# Shaping a minibinder against ThiS

The target was ThiS, a small bacterial sulfur carrier protein.

Target sequence: MRVNGKEVALSKNQKLVDFLEINQYDIRKIAIECNGEILPKSTYQEVILNNEDRLEIVRFVGGG

Starting minibinder, 81 residues: SALQEYVRSLYSEAGLRKHAKEISRRYGIKDEAGAEETIREVADANPLKGPVSEDEALIIAVKISFALARKFNLPFASPEA

The site on ThiS ran from a sheet surface bearing Ala31, Glu33, Glu56 and Val58 into a tail of Phe60, Val61 and three glycines. The binder laid its fourth helix across this site, with its first two helices beside the tail and its terminal loop near the sheet. All structures were computed, and every verdict on binding is a prediction from a modelled interface, not a measurement. Each trial was built on the baseline, the best design so far, and compared with it.

## Trial 1: p.Tyr27Val and p.Ser65Leu

Together, p.Tyr27Val and p.Ser65Leu were predicted to weaken binding greatly. In the binder, Tyr27 of helix 2 had rested against target Arg59 and Val61, while Ser65 of helix 4 hydrogen-bonded to the Val61 backbone. Leucine's side chain cannot make that bond, but the variant could not be placed reliably, and neither change was isolated.

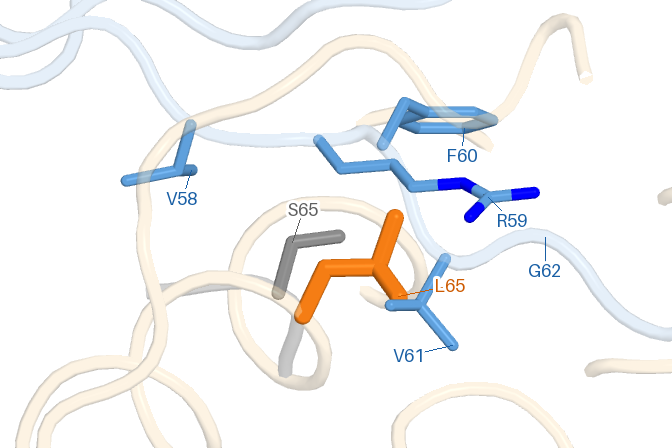
The p.Ser65Leu variant laid onto the earlier pose near target Phe60 and Val61, with the old side chain gray, the new orange and target residues blue. Here and below, any dashes link polar atoms that lie close in one sampled model; the text follows the consensus of the predictions, so the two can differ.

## Trial 2: p.Pro79Lys

The change p.Pro79Lys was predicted to be harmless but offered no gain, so it was not kept. Pro79, in the binder's terminal loop, had only grazed target Asn23, Gln24 and Tyr25. Lysine found no lasting partner, suggesting that little depended on those contacts.

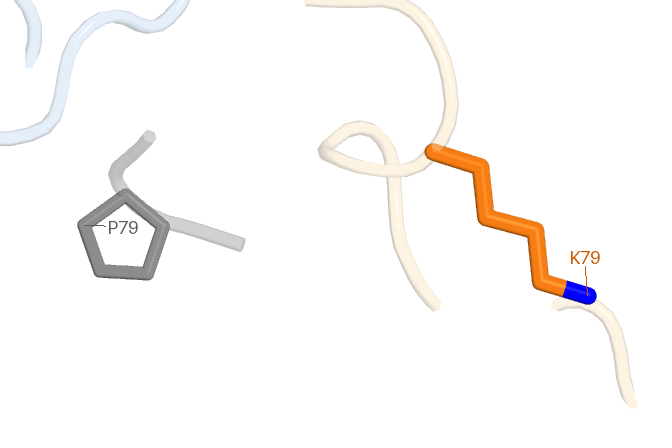
The site of p.Pro79Lys, with the old binder laid onto the new pose and no target residue close enough to draw.

## Trial 3: p.Phe66His and p.Arg70Lys

Predicted binding was much weaker with p.Phe66His and p.Arg70Lys. On binder helix 4, Phe66 had covered target Ala31, Ile32, Glu33, Glu56 and Val58, while Arg70 formed a salt bridge with Glu33. No dependable pose emerged. A smaller, polar ring or a shorter positive side chain might each have fitted less well.

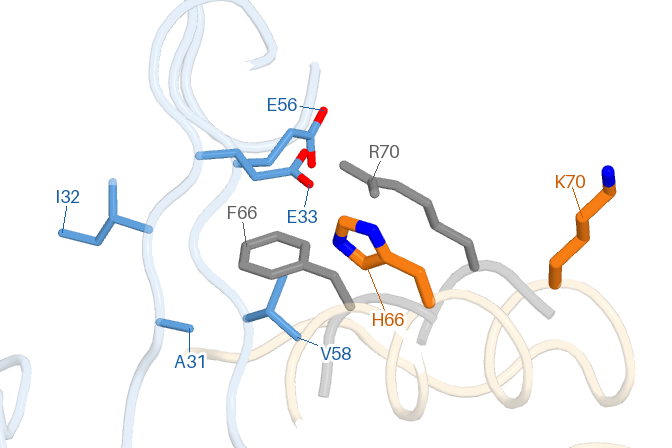
The changes p.Phe66His and p.Arg70Lys beside target Ala31, Glu33 and Val58.

## Trial 4: p.Arg26Leu and p.Pro79Ala

Combining p.Arg26Leu with p.Pro79Ala left predicted binding about the same, and the baseline stayed. Binder position 26, in helix 2, lost its hydrogen bond to the target's Gly64 backbone, while binder Ala79 settled against target Gln24. Either both effects were minor or they cancelled.

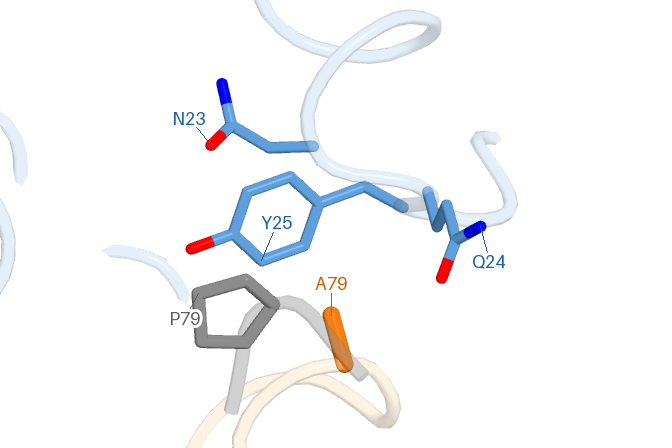
The change p.Pro79Ala near target Asn23, Gln24 and Tyr25.

## Trial 5: p.Ser65Phe

On its own, p.Ser65Phe was predicted to be very harmful. The binder's serine had sat against target Phe60 and Val61, bonding to the latter's backbone. The variant's placement was uncertain, but a bulky ring with no hydroxyl probably crowded the tail.

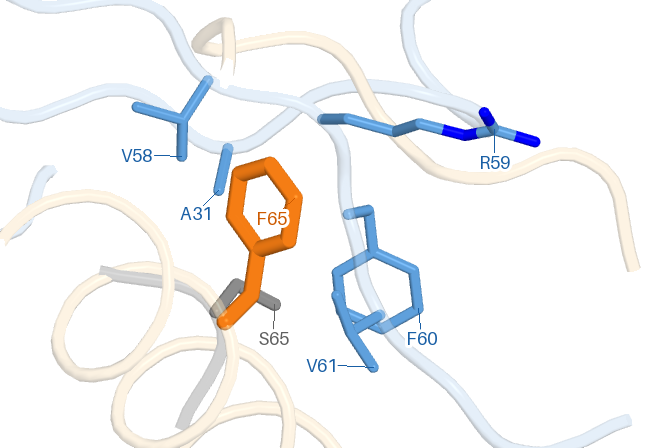
The p.Ser65Phe variant laid onto the earlier pose near target Val58, Phe60 and Val61.

## Trial 6: p.Ala61Ile and p.Phe76Met

The pair p.Ala61Ile and p.Phe76Met was predicted to be neutral and was not retained. On binder helix 4, Ile61 reached beyond target Phe60 to Val61 and Gly62. In the binder's loop, Met76 gave up target Tyr25 and Ile57, while Ala77 gained a backbone hydrogen bond with Ile57. Lost tail contacts at binder Leu3 and Ser65 may have offset the gains.

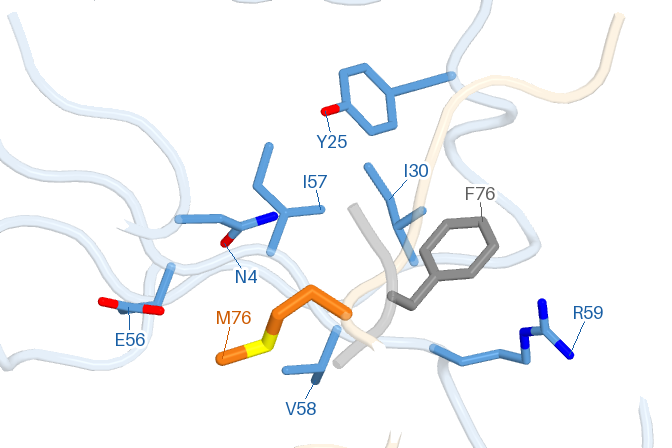
The change p.Phe76Met among target Asn4, Tyr25, Ile57 and Val58.

## Trial 7: p.Phe76Arg

The change p.Phe76Arg was predicted to strengthen binding and entered the baseline. Phenylalanine had lain against target Tyr25, Ile57 and Val58; arginine instead met Asn4 and formed a salt bridge with Glu56. Binder Ala77 also gained backbone hydrogen bonds to target Asn4 and Ile57. Charge pairing and a better seated loop plausibly both contributed.

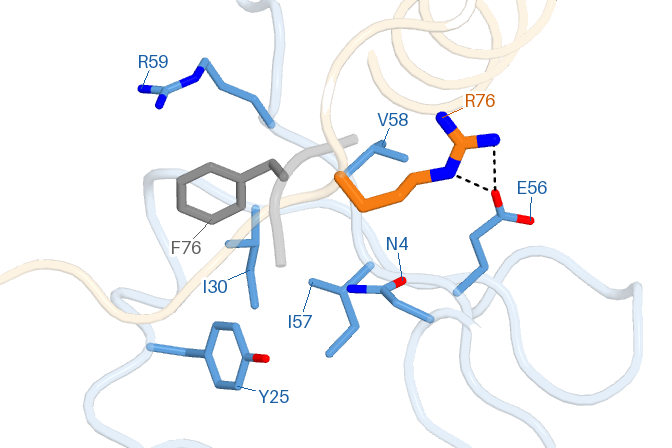
The change p.Phe76Arg beside target Asn4, Glu56 and Ile57.

## Trial 8: p.Ala61Leu and p.Glu80Asn

With p.Ala61Leu and p.Glu80Asn, predicted binding was stronger, and both were carried forward. Binder Leu61 touched target Val61 as well as Phe60. Binder Arg26 and Tyr27 gained hydrogen bonds to that valine's backbone, although binder Leu3 and Tyr6 lost tail contacts. Loop position 80 only brushed target Gln24 before and after, so leucine seemed the likelier contributor, though it was not tested alone.

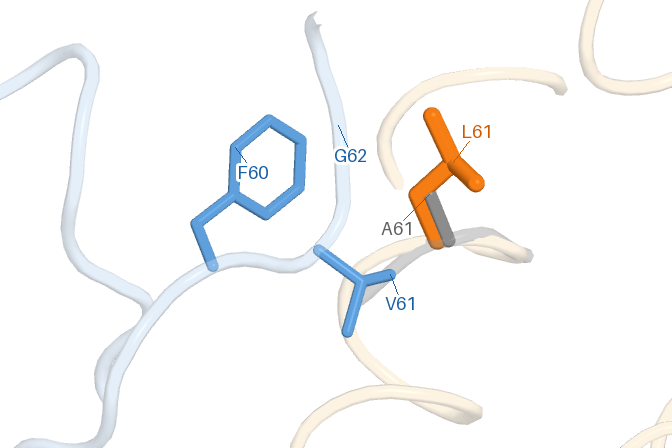
The change p.Ala61Leu against target Phe60, Val61 and Gly62.

## Trial 9: p.Ser65Tyr

Introducing p.Ser65Tyr was predicted to weaken binding sharply, and no trustworthy pose resulted. Tyrosine retains a hydroxyl, but presumably held it too far out to replace serine's bond to the target's Val61 backbone.

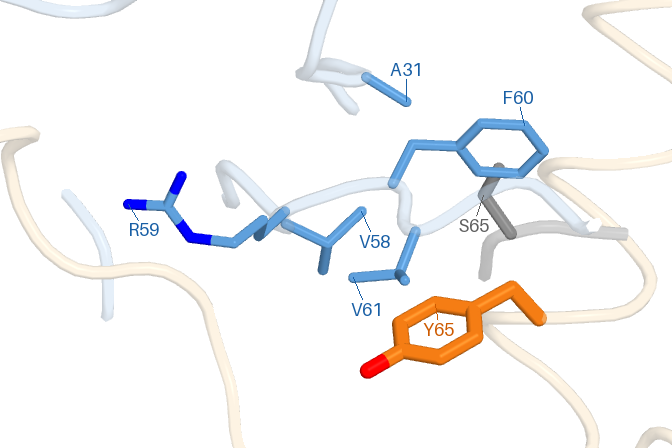
The change p.Ser65Tyr near target Ala31, Phe60 and Val61.

## Trial 10: p.Phe66Tyr and p.Leu68Met

The changes p.Phe66Tyr and p.Leu68Met were predicted to be very harmful together. The complex could not be modelled with confidence. Binder Leu68, in helix 4, had scarcely reached target Val61, so suspicion fell on adding a hydroxyl to the closely surrounded ring at binder position 66, without proof.

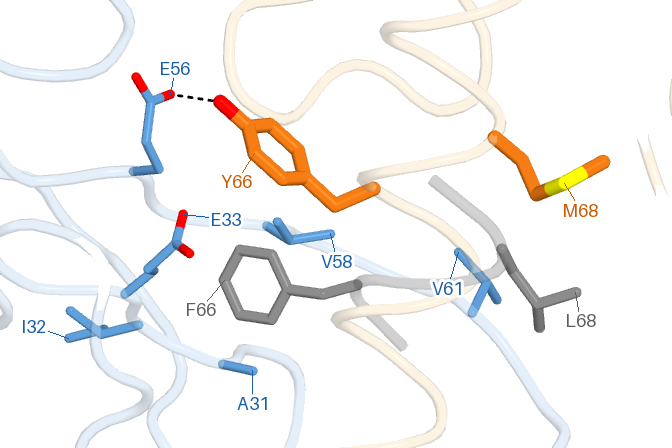
The changes p.Phe66Tyr and p.Leu68Met with target Ala31, Glu33, Val58 and Val61.

## Trial 11: p.Leu3Phe and p.Ser65Met

Predicted binding became far weaker after p.Leu3Phe and p.Ser65Met, with no reliable pose. Binder Leu3, in helix 1, had only skimmed target Gly63. Methionine removed the hydroxyl that bonded to target Val61, consistent with the other bulky replacements, although the added phenylalanine may also have mattered.

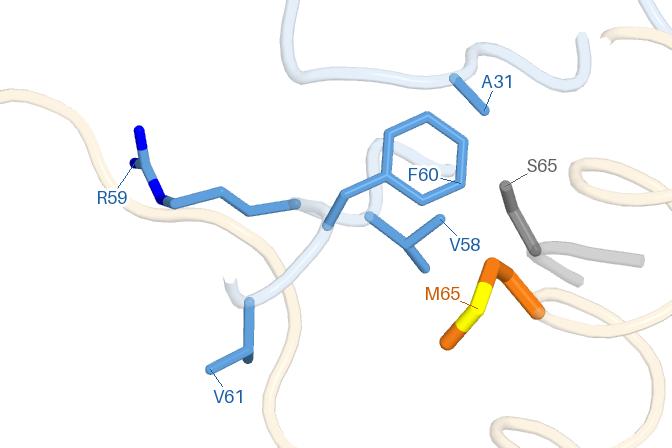
The change p.Ser65Met near target Val58, Phe60 and Val61.

## Trial 12: p.Arg76Asn

The change p.Arg76Asn was predicted to be harmful. Both side chains touched target Asn4, and this baseline's model lacked the earlier salt bridge, so the contacts did not readily explain the result. Losing positive charge near target Glu56 was one possibility.

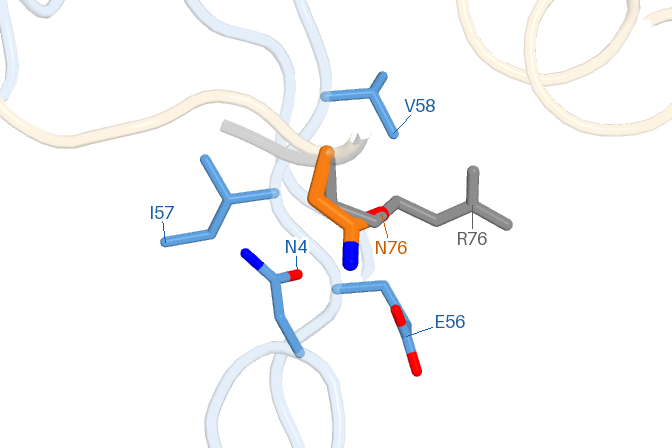
The change p.Arg76Asn beside target Asn4 and Glu56.

## Trial 13: p.Leu61Pro and p.Arg76Phe

Pairing p.Leu61Pro with p.Arg76Phe was predicted to weaken binding greatly. Proline kept target Phe60 but lost Val61, whose backbone also lost its bonds from binder Arg26 and Tyr27. Phenylalanine touched target Asn4 and Val58 but carried no charge. Proline may also have distorted helix 4.

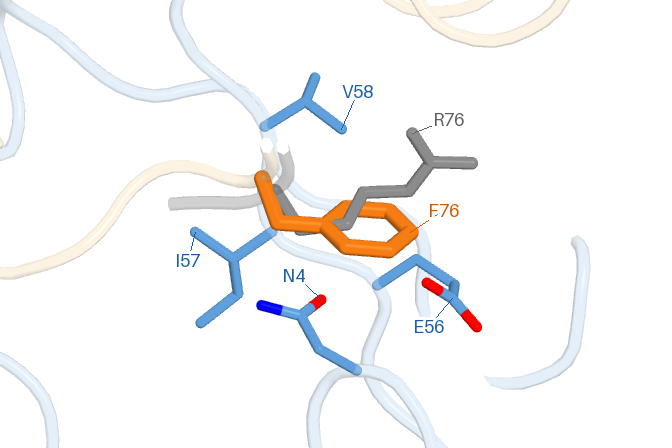
The change p.Arg76Phe near target Asn4, Glu56 and Val58.

## Trial 14: p.Tyr27Leu and p.Leu58Asp

Together, p.Tyr27Leu and p.Leu58Asp were predicted to be helpful, and both joined the baseline. Binder Leu27 still met target Arg59 but gave up tyrosine's hydrogen bonds to the tail, where binder Tyr6 gained one. On binder helix 4, Asp58 traded contact with target Phe60 for a hydrogen bond to the Lys41 backbone. Its negative charge may have suited that lysine, but the two effects were not separated.

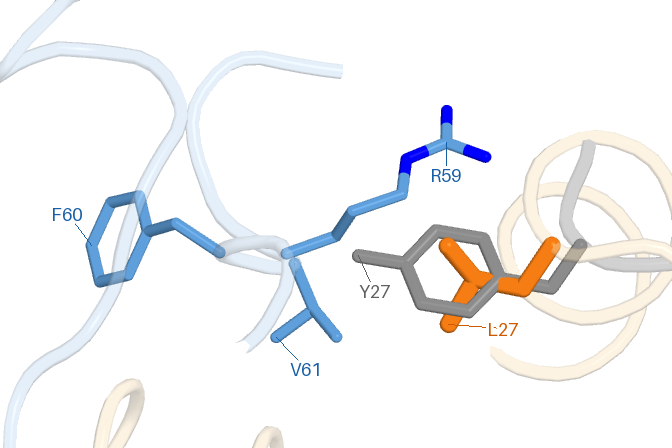
The change p.Tyr27Leu beside target Arg59, Phe60 and Val61.

## Trial 15: p.Leu61Glu and p.Pro79Leu

The variant with p.Leu61Glu and p.Pro79Leu had much weaker predicted binding. Binder Glu61 lost target Val61, and binder Leu79 lost target Gln24. Position 79 had tolerated other changes, so placing a charge against the tail's hydrophobic residues was the likelier cause.

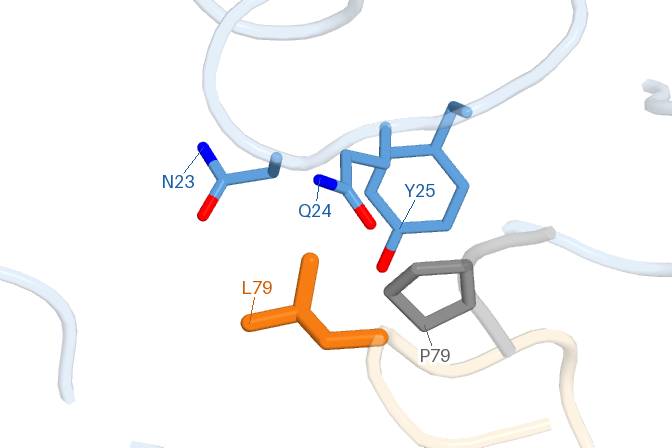
The change p.Pro79Leu near target Asn23, Gln24 and Tyr25.

## Trial 16: p.Phe66Arg

Alone, p.Phe66Arg was predicted to be very harmful. Arginine formed a salt bridge with target Glu33 but abandoned Ala31, Ile32, Glu56 and Val58. The charge pair apparently could not replace the ring's broad coverage.

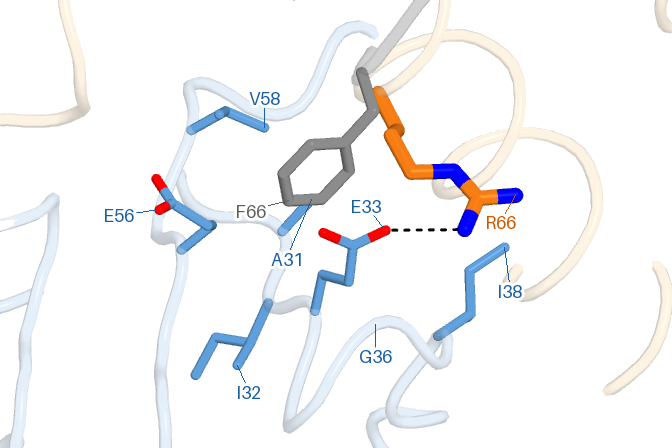
The change p.Phe66Arg among target Ala31, Glu33, Glu56 and Val58.

## Trial 17: p.Tyr6Met

The change p.Tyr6Met, in binder helix 1, was predicted to strengthen binding and was kept. Methionine lost tyrosine's hydrogen bond to the target's Val61 backbone but stayed against Gly62, which binder Leu3 now also reached. A flexible side chain may have fitted the tail better, though these contacts explained little.

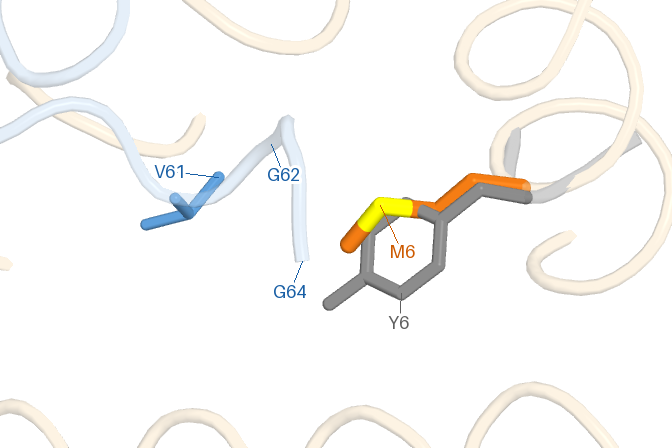
The change p.Tyr6Met beside target Val61, Gly62 and Gly64.

## What ThiS wants from a binder

The best design combined p.Tyr6Met, p.Tyr27Leu, p.Leu58Asp, p.Ala61Leu, p.Phe76Arg and p.Glu80Asn, and its predicted binding was far stronger than that of the start.

Final sequence: SALQEMVRSLYSEAGLRKHAKEISRRLGIKDEAGAEETIREVADANPLKGPVSEDEADIILVKISFALARKFNLPRASPNA

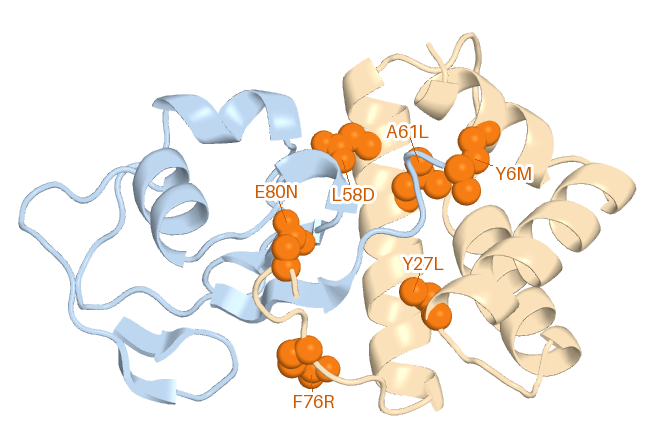
The whole final complex, with the target pale blue, the binder pale orange and side chains that differ from the start as orange spheres.

The predictions favored an interface carried by binder helix 4: Phe66 spread over the target's sheet, a small Ser65 bonded to the tail's backbone, and a hydrophobic Leu61 against target Phe60 and Val61. Around this core, they favored binder Arg76 near target Glu56 and binder Met6 beside the tail. Binder Leu27 and Asp58 were supported only as a pair, and binder Arg70 kept its salt bridge with target Glu33 but was never varied alone.

In the binder, the predictions argued against bulk at position 65, arginine at 66 and asparagine at 76. Less certainly, because they came with other changes, polar rings at 66 and proline or glutamate at 61 were also disfavored.